The target is a ricin B lectin domain-containing protein from Leucoagaricus leucothites.

Target sequence: MLKLSIPNTMHTKLFSWLAFTVLSVVQTEFPRSDFVIENVYFPYYASVKNDSTEPGMPLVINDHATQSSYWSYDSVKGNLVNINSISSVLTAPSDDSDRLTIEVPDSTNSKQVWVYQNQNLLNRDNMQLCVTIDLTSPVGFAMRLCDGATGQKFNLVPKAK

Starting binder sequence: MIEIEADPNTMEELEDGDVLLVQLPNGEQVLIHVEDAWSDDDAYYATGKDRHGREYNVRAPKR

Predicted starting complex, target first:
């Protein structure tokens, strides 16, 4: 059987292409500073409908950051505080809705306690469900079974100076 | 102004401030930020803008 020998220069070029892999740092915890919630794969942000400050307003997908795209994590209560609203917190859907909302903080409500794990945003009320981009929804977000989909992967990007 | 047809199921409960993903004739997908939505006996309608300020009229026939 004829074996073709590739010159060292050809092997070097092939290996150089493989060496272009950049090691990425995977974020594993909530930032201490204010941040946006950005999808890993697409420039989609978690915002509040109409940039509203009112409790009950739904989380809405946006393709750019706006005033309501900024959050902070309260490590004592496990809340995601919407900065534009001052004190309202991200809340997983109630039984009769498919929408995440901002709501008045309630320390007895497990739907307001969030976990960031493997780039997923999970809620203590049901750790089987992930915040999910769902563009069949008019707000673009829902809680769906965690399955590793690209719409469930988020970076928490600290606010630039 | 860009005229687009959409799936009626995505427009049925659409309100101002909601979003709608559409595919343009060139295959590009665009997220429309809805500014007005209404219906009549024949169709659902919406107007809105993408992130570049382009205006859209969206229509989905009922049925």
């Amino acid at each position: 059987m004829l074996k073709l020998s590739i010159p060292n220069t050809m092997h070097t070029k092939l290996f150089s292409w493989l060496a272009f892999t950049v090691l990425s740092v995977v974020q594993t915890e909530f930032p201490r500073s204010d941040f946006v919630i950005e999808n890993v794969y697409f420039p989609y942000y978690a915002s509040v409908k109409n940039d509203s400050t009112e409790p009950g307003m739904p989380l809405v997908i946006n393709d750019h950051a706006t005033q309501s795209s900024y959050w902070s994590y309260d490590s004592v209560k496990g809340n995601l505080v919407n900065i534009n609203s001052i004190s309202s917190v991200l809340t997983a859907p109630s039984d009769d809705s498919d929408r995440l909302t901002i709501e008045v903080p309630d320390s007895t409500n497990s739907k307001q306690v969030w976990v960031y794990q493997n780039q997923n945003l999970l809620n203590r009320d049901n750790m089987q469900l992930c915040v999910t981009i769902d563009l069949t929804s008019p707000v673009g977000f829902a809680m769906r079974l965690c399955d590793g989909a690209t719409g469930q992967k988020f970076n928490l990007v600290p606010k630039a100076k | 102004m860009i005229e687009i047809e959409a799936d009626p199921n995505t427009m049925e409960e659409l309100e101002d401030g909601d979003v709608l993903l559409v595919q343009l004739p060139n295959g590009e997908q665009v997220l429309i930020h809805v500014e007005d939505a209404w219906s009549d006996d024949d169709a659902y309608y919406a107007t809105g803008k993408d992130r570049h300020g382009r205006e859209y009229n969206v229509r989905a026939p009922k049925r």

Every structure described here, and every gain, loss or lack of change, is estimated by computation rather than measured.

The first trial makes L31F in the binder's third strand, where leucine rests against target I61, N62 and D63. Predicted affinity decreases, so the starting design remains the reference, the running best on which each trial is built. The variant cannot be placed reliably on the target; perhaps the rigid ring is too large for the space leucine fills.

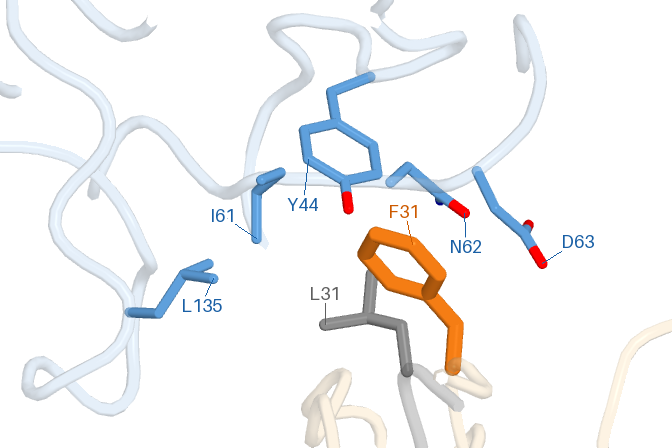
L31F beside target I61, N62 and D63, with the old side chain gray, the new one orange and target residues blue. Here and below, any dashes link polar atoms that lie close in one sampled model; the text follows the consensus of the predictions, so the two can differ.

Trial 2 is V19L, in the second strand. The valine contacts target I61 and V139 and shares a backbone hydrogen bond with target P138. Leucine comes out ahead in the prediction, and this variant becomes the reference. The new residue only grazes target I61, N62 and P138. Elsewhere, binder H33 gains packing against target D63, while binder E15 loses its salt bridge to target K49. These contacts do not readily explain the improvement.

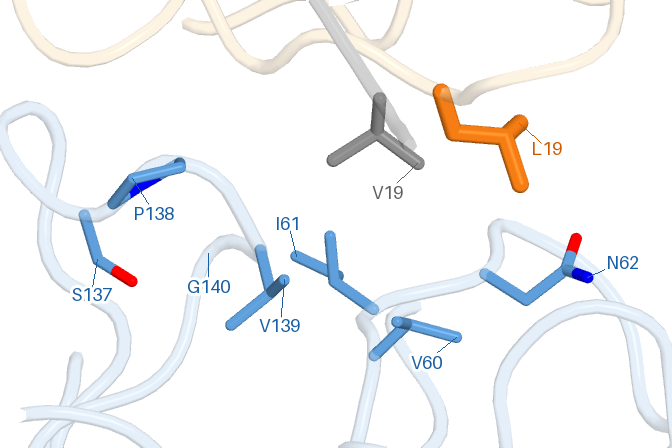
V19L among target I61, N62, P138 and V139.

Trial 3, R51P, replaces a loop arginine that lies against target P43 and D63 and hydrogen-bonds to the latter's backbone. The substitution is predicted to be very harmful, and no dependable complex emerges. Proline lacks arginine's reach and hydrogen-bond donors, and may also distort the loop.

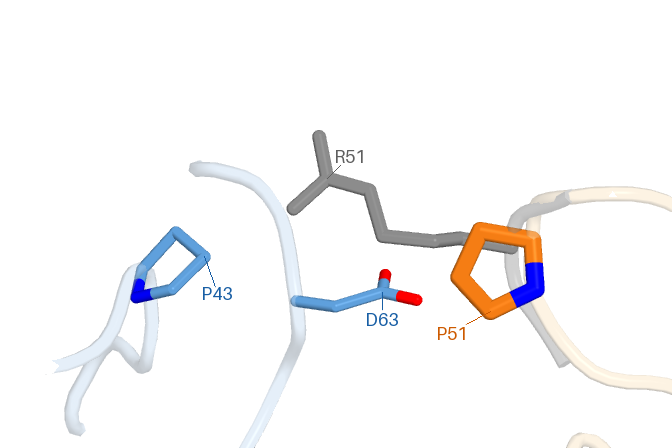
R51P with target P43 and D63.

In trial 4, L21I alters a second-strand leucine that touches target Y44 and L135. Predicted affinity decreases sharply, leaving the binding geometry uncertain. Since the two residues are isomers, shape is the likely issue: branching closer to the backbone may spoil the fit.

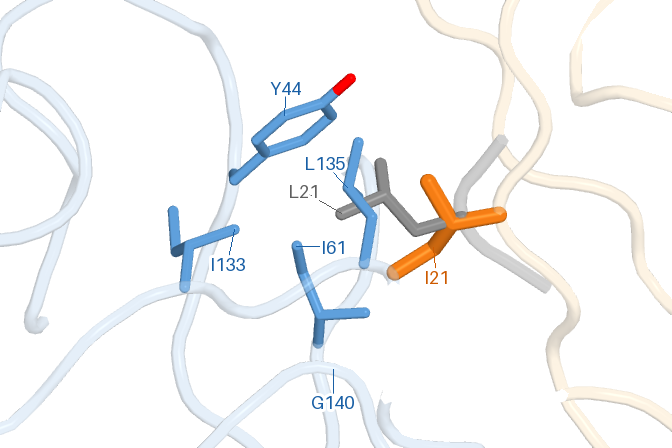
L21I near target Y44, I61 and L135.

Trial 5 makes H33K in the third strand, where histidine both packs against and hydrogen-bonds to target D63. By the model, this variant is far less likely to bind, and it has no convincing placement. Lysine might seem a natural partner for aspartate, but a flexible positive side chain apparently cannot replace the compact ring.

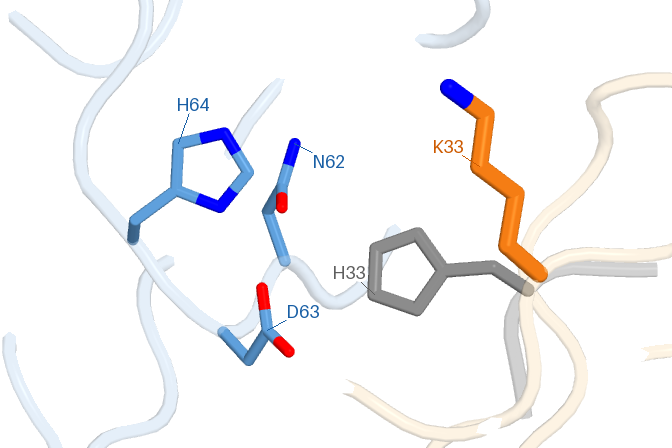
H33K alongside target N62, D63 and H64.

Trial 6 combines T10S+L21I. Binder T10, in the first helix, sits against target T136 and P138, while binder L21 meets target Y44 and L135. The pair comes out far behind in the prediction, with no trustworthy interface. Serine gives up a potentially useful methyl group, but L21I already fares badly alone, so the effect of T10S is unknown.

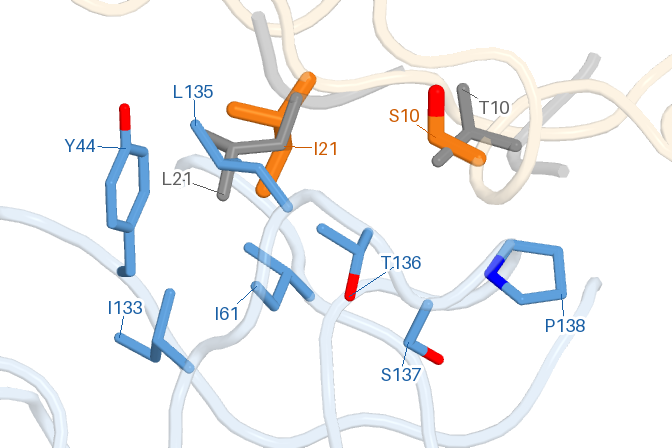
T10S+L21I with target Y44, L135, T136 and P138.

Trial 7, E13R, reverses the charge of a loop glutamate that only brushes target R99. Predicted affinity falls steeply, and the binder's position becomes unclear. Repulsion between the two arginines is a plausible cause, since charges interact even without close packing.

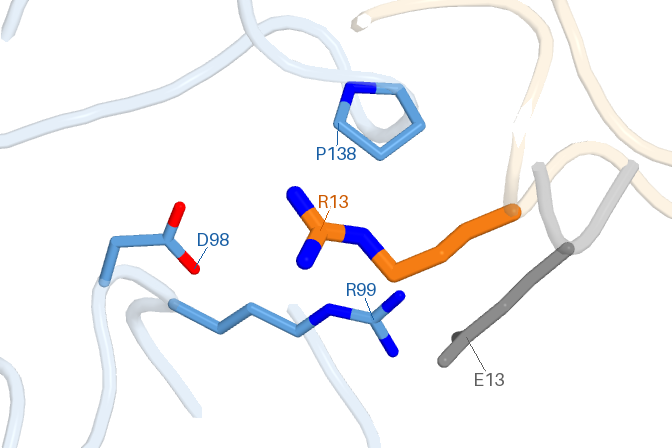
E13R near target D98, R99 and P138.

Trial 8 is L21R+V30Q. Binder L21 contacts target Y44 and L135, and binder V30, in the third strand, just reaches the same tyrosine. The combination is predicted to be strongly harmful and yields no reliable complex. Putting a charge into a hydrophobic patch is probably costly, though the glutamine may contribute too.

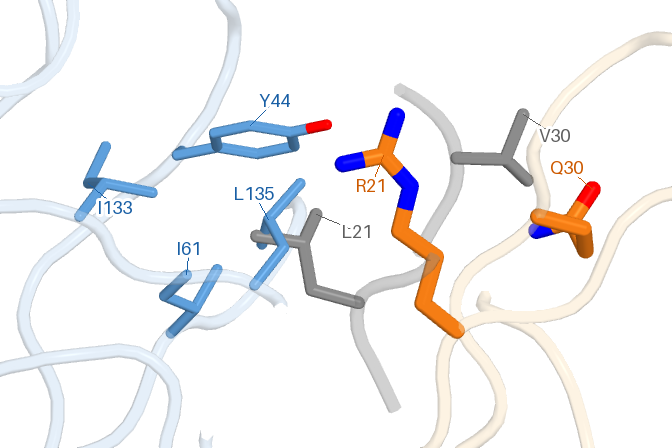
L21R+V30Q beside target Y44, I61 and L135.

Trial 9 makes T10Y, replacing the helix threonine that leans on target T136 and P138. The model rates the variant much less likely to bind and cannot settle on its placement. There may simply be no room for a tyrosine ring against this target loop.

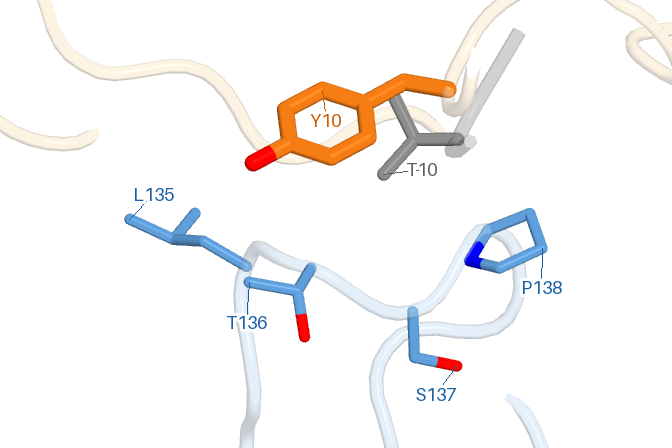
T10Y and the target loop from L135 to P138.

In trial 10, D18T+Q29W changes two strands. Binder D18, in the second, forms a salt bridge with target K49; binder Q29, in the third, hydrogen-bonds through its backbone to target Y44. Predicted affinity decreases greatly, and the new contacts cannot be assigned. Threonine forfeits the charge pair and tryptophan adds considerable bulk, so either could be responsible.

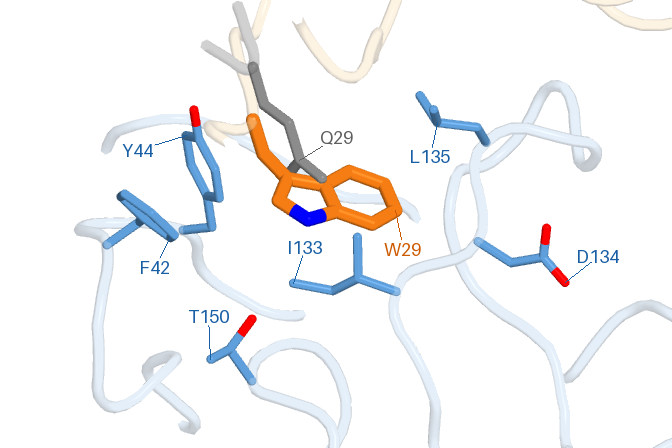
Q29W among target F42, Y44 and L135.

Trial 11, D18E+H33N, replaces the aspartate paired with target K49 and the histidine bonded to target D63. This variant lands far behind the reference in the prediction, without a credible bound arrangement. Glutamate keeps the charge and asparagine can still hydrogen-bond, which suggests that precise length or shape matters at one or both sites.

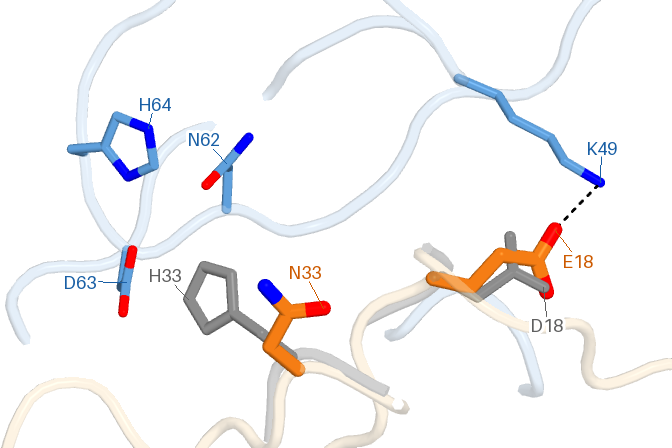
D18E+H33N with target K49, N62, D63 and H64.

Trial 12 makes R51G, removing the side chain that spans target P43 and D63. The substitution is predicted to be highly harmful, and the complex is left ill defined. Glycine offers nothing to replace the arginine's packing and probably loosens the loop as well.

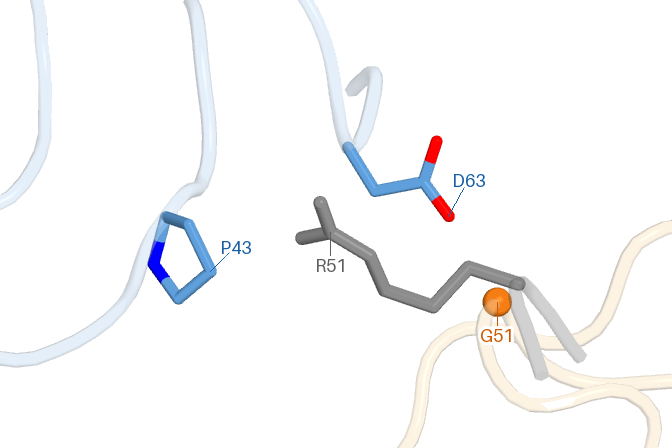
R51G next to target P43 and D63.

Trial 13 is R51M, at the same arginine, with its contact to target P43 and its hydrogen bond to the backbone of target D63. Predicted affinity decreases, though less severely than with proline or glycine. Methionine keeps only a glancing contact with target D63. A long side chain seems to preserve part of the arginine's role, with the polar tip needed for the rest.

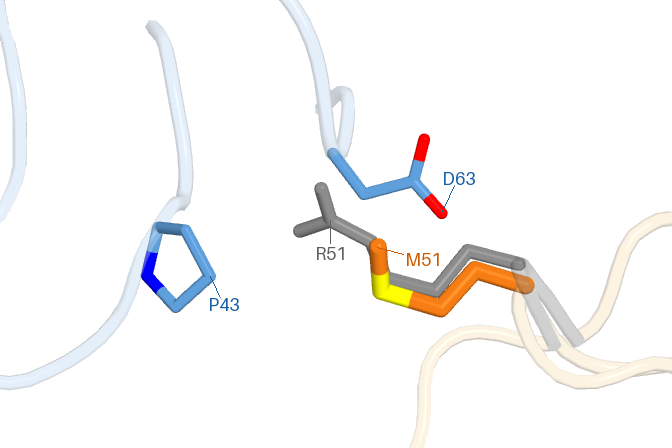
R51M beside target P43 and D63.

Trial 14 makes Q29L+W38Y in the third strand. Binder Q29 has its backbone hydrogen bond to target Y44, whereas binder W38 has no lasting contact with the target. The pair is predicted to be helpful, and both substitutions enter the reference. Leucine keeps the hydrogen bond and adds packing against target F42 and L135, while the new tyrosine makes no persistent contact. Binder D7 now meets target T136, and binder L31 takes over from binder L21 against target Y44. Better hydrophobic coverage is the likeliest explanation, although neither substitution is tested alone.

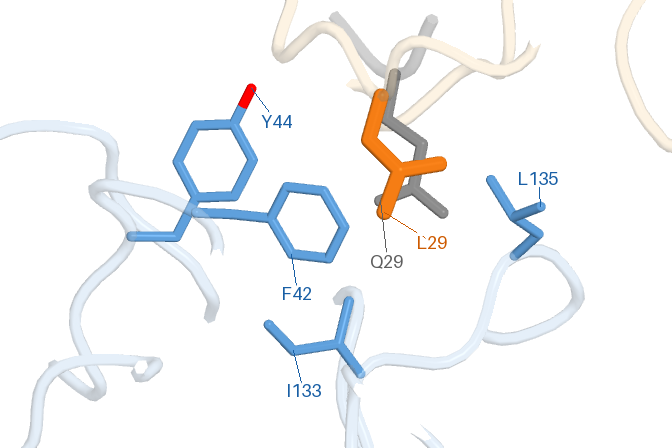
Q29L with target F42, Y44, I133 and L135.

In trial 15, L19T replaces the leucine introduced earlier, which now rests on target N62. Predicted affinity increases, and threonine is carried into the reference. It hydrogen-bonds to the backbone of target I61. Binder E15 regains its salt bridge with target K49, and binder L21 and L29 both pack against target Y44. Binder L31 lets go of that tyrosine, and binder D7 leaves target T136. The hydroxyl plausibly satisfies a backbone group that neither the valine nor the leucine side chain could.

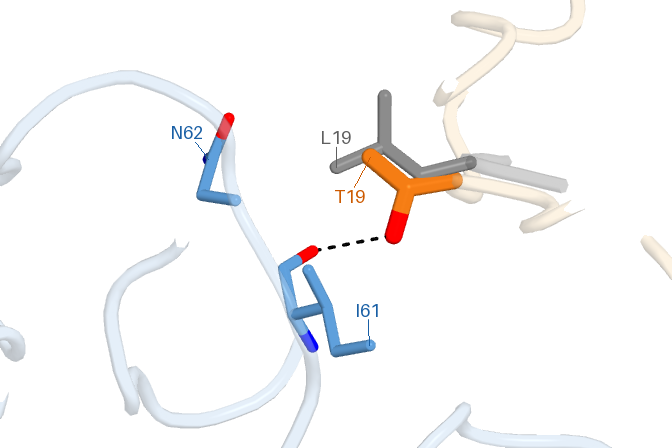
L19T alongside target I61 and N62.

Trial 16 is N9Y+A60K. Binder N9, in the first helix, hydrogen-bonds to the backbone of target T136, and binder A60, in the fifth strand, has no consistent partner on the target. The variant comes out far behind in the prediction. Tyrosine touches target T136 without the hydrogen bond, and lysine makes no stable contact. Binder L29 also loses its packing with target Y44, and binder R51 its bond to the backbone of target D63. Those losses may account for the drop, but the two substitutions cannot be separated.

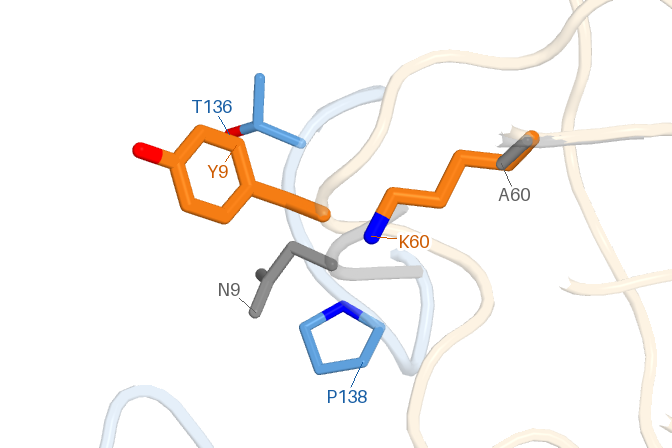
N9Y+A60K with target T136 and P138.

Trial 17 makes Q23Y in the second strand, where glutamine lies against target L135. The variant is less likely to bind, by the model, and the reference stands. Tyrosine still contacts target L135, but binder T10 loses touch with target P138. The ring may nudge the binder out of position while adding no new partner.

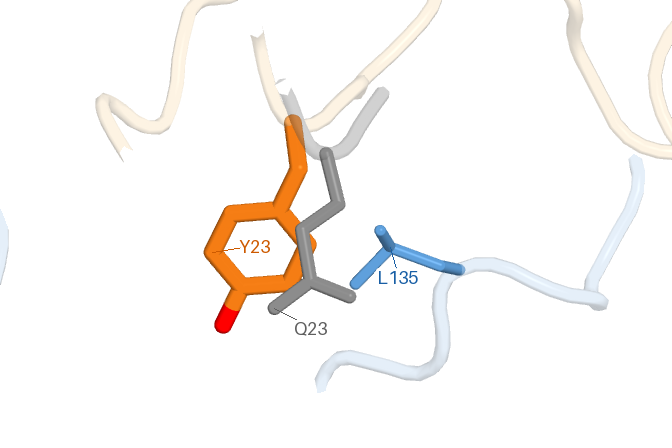
Q23Y next to target L135.

The best design overall comes from trial 15 and carries V19T+Q29L+W38Y relative to the start. It comes out far ahead of the starting design in the prediction, and its interface is modelled with confidence.

Final binder sequence: MIEIEADPNTMEELEDGDTLLVQLPNGELVLIHVEDAYSDDDAYYATGKDRHGREYNVRAPKR

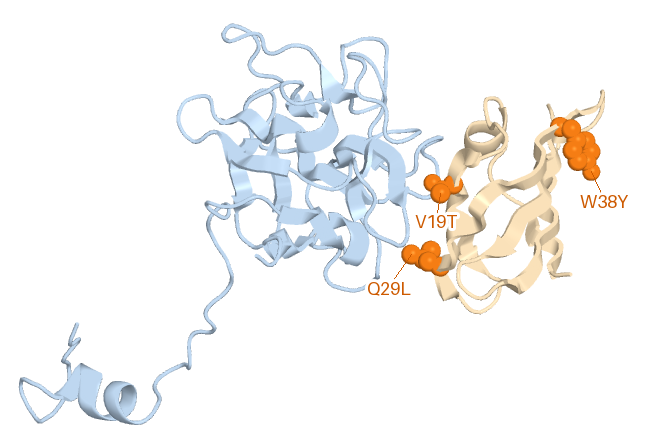
The whole final complex, with the target pale blue, the binder pale orange and the side chains that differ from the start as orange spheres.

The predictions favor a binder that lays moderately sized aliphatic side chains on the target's hydrophobic patch of F42, Y44, I61 and L135. Binder L21, L29 and L31 do this, with binder Q23 also touching target L135. Shape appears to count, since even isoleucine is a poor replacement at position 21.

Around that patch, the predictions favor polar side chains that reach the target's backbone: binder N9 to target T136, binder T19 to target I61, and binder R51 to target D63. Binder H33 also engages target D63, and the small binder T10 fits against target T136 and P138. Acidic residues suit the nearby positive charges, with binder E15 and D18 pairing with target K49 and binder E13 with target R99.

By the same predictions, the changes to avoid in the binder are aromatic rings at positions 10, 23 and 31, a positive charge at 13, lysine at 33, and loss of the arginine at 51. Changes at 9 and 18, arginine at 21 and tryptophan at 29 also call for caution, though they fare badly only in paired trials that leave their individual effects unresolved.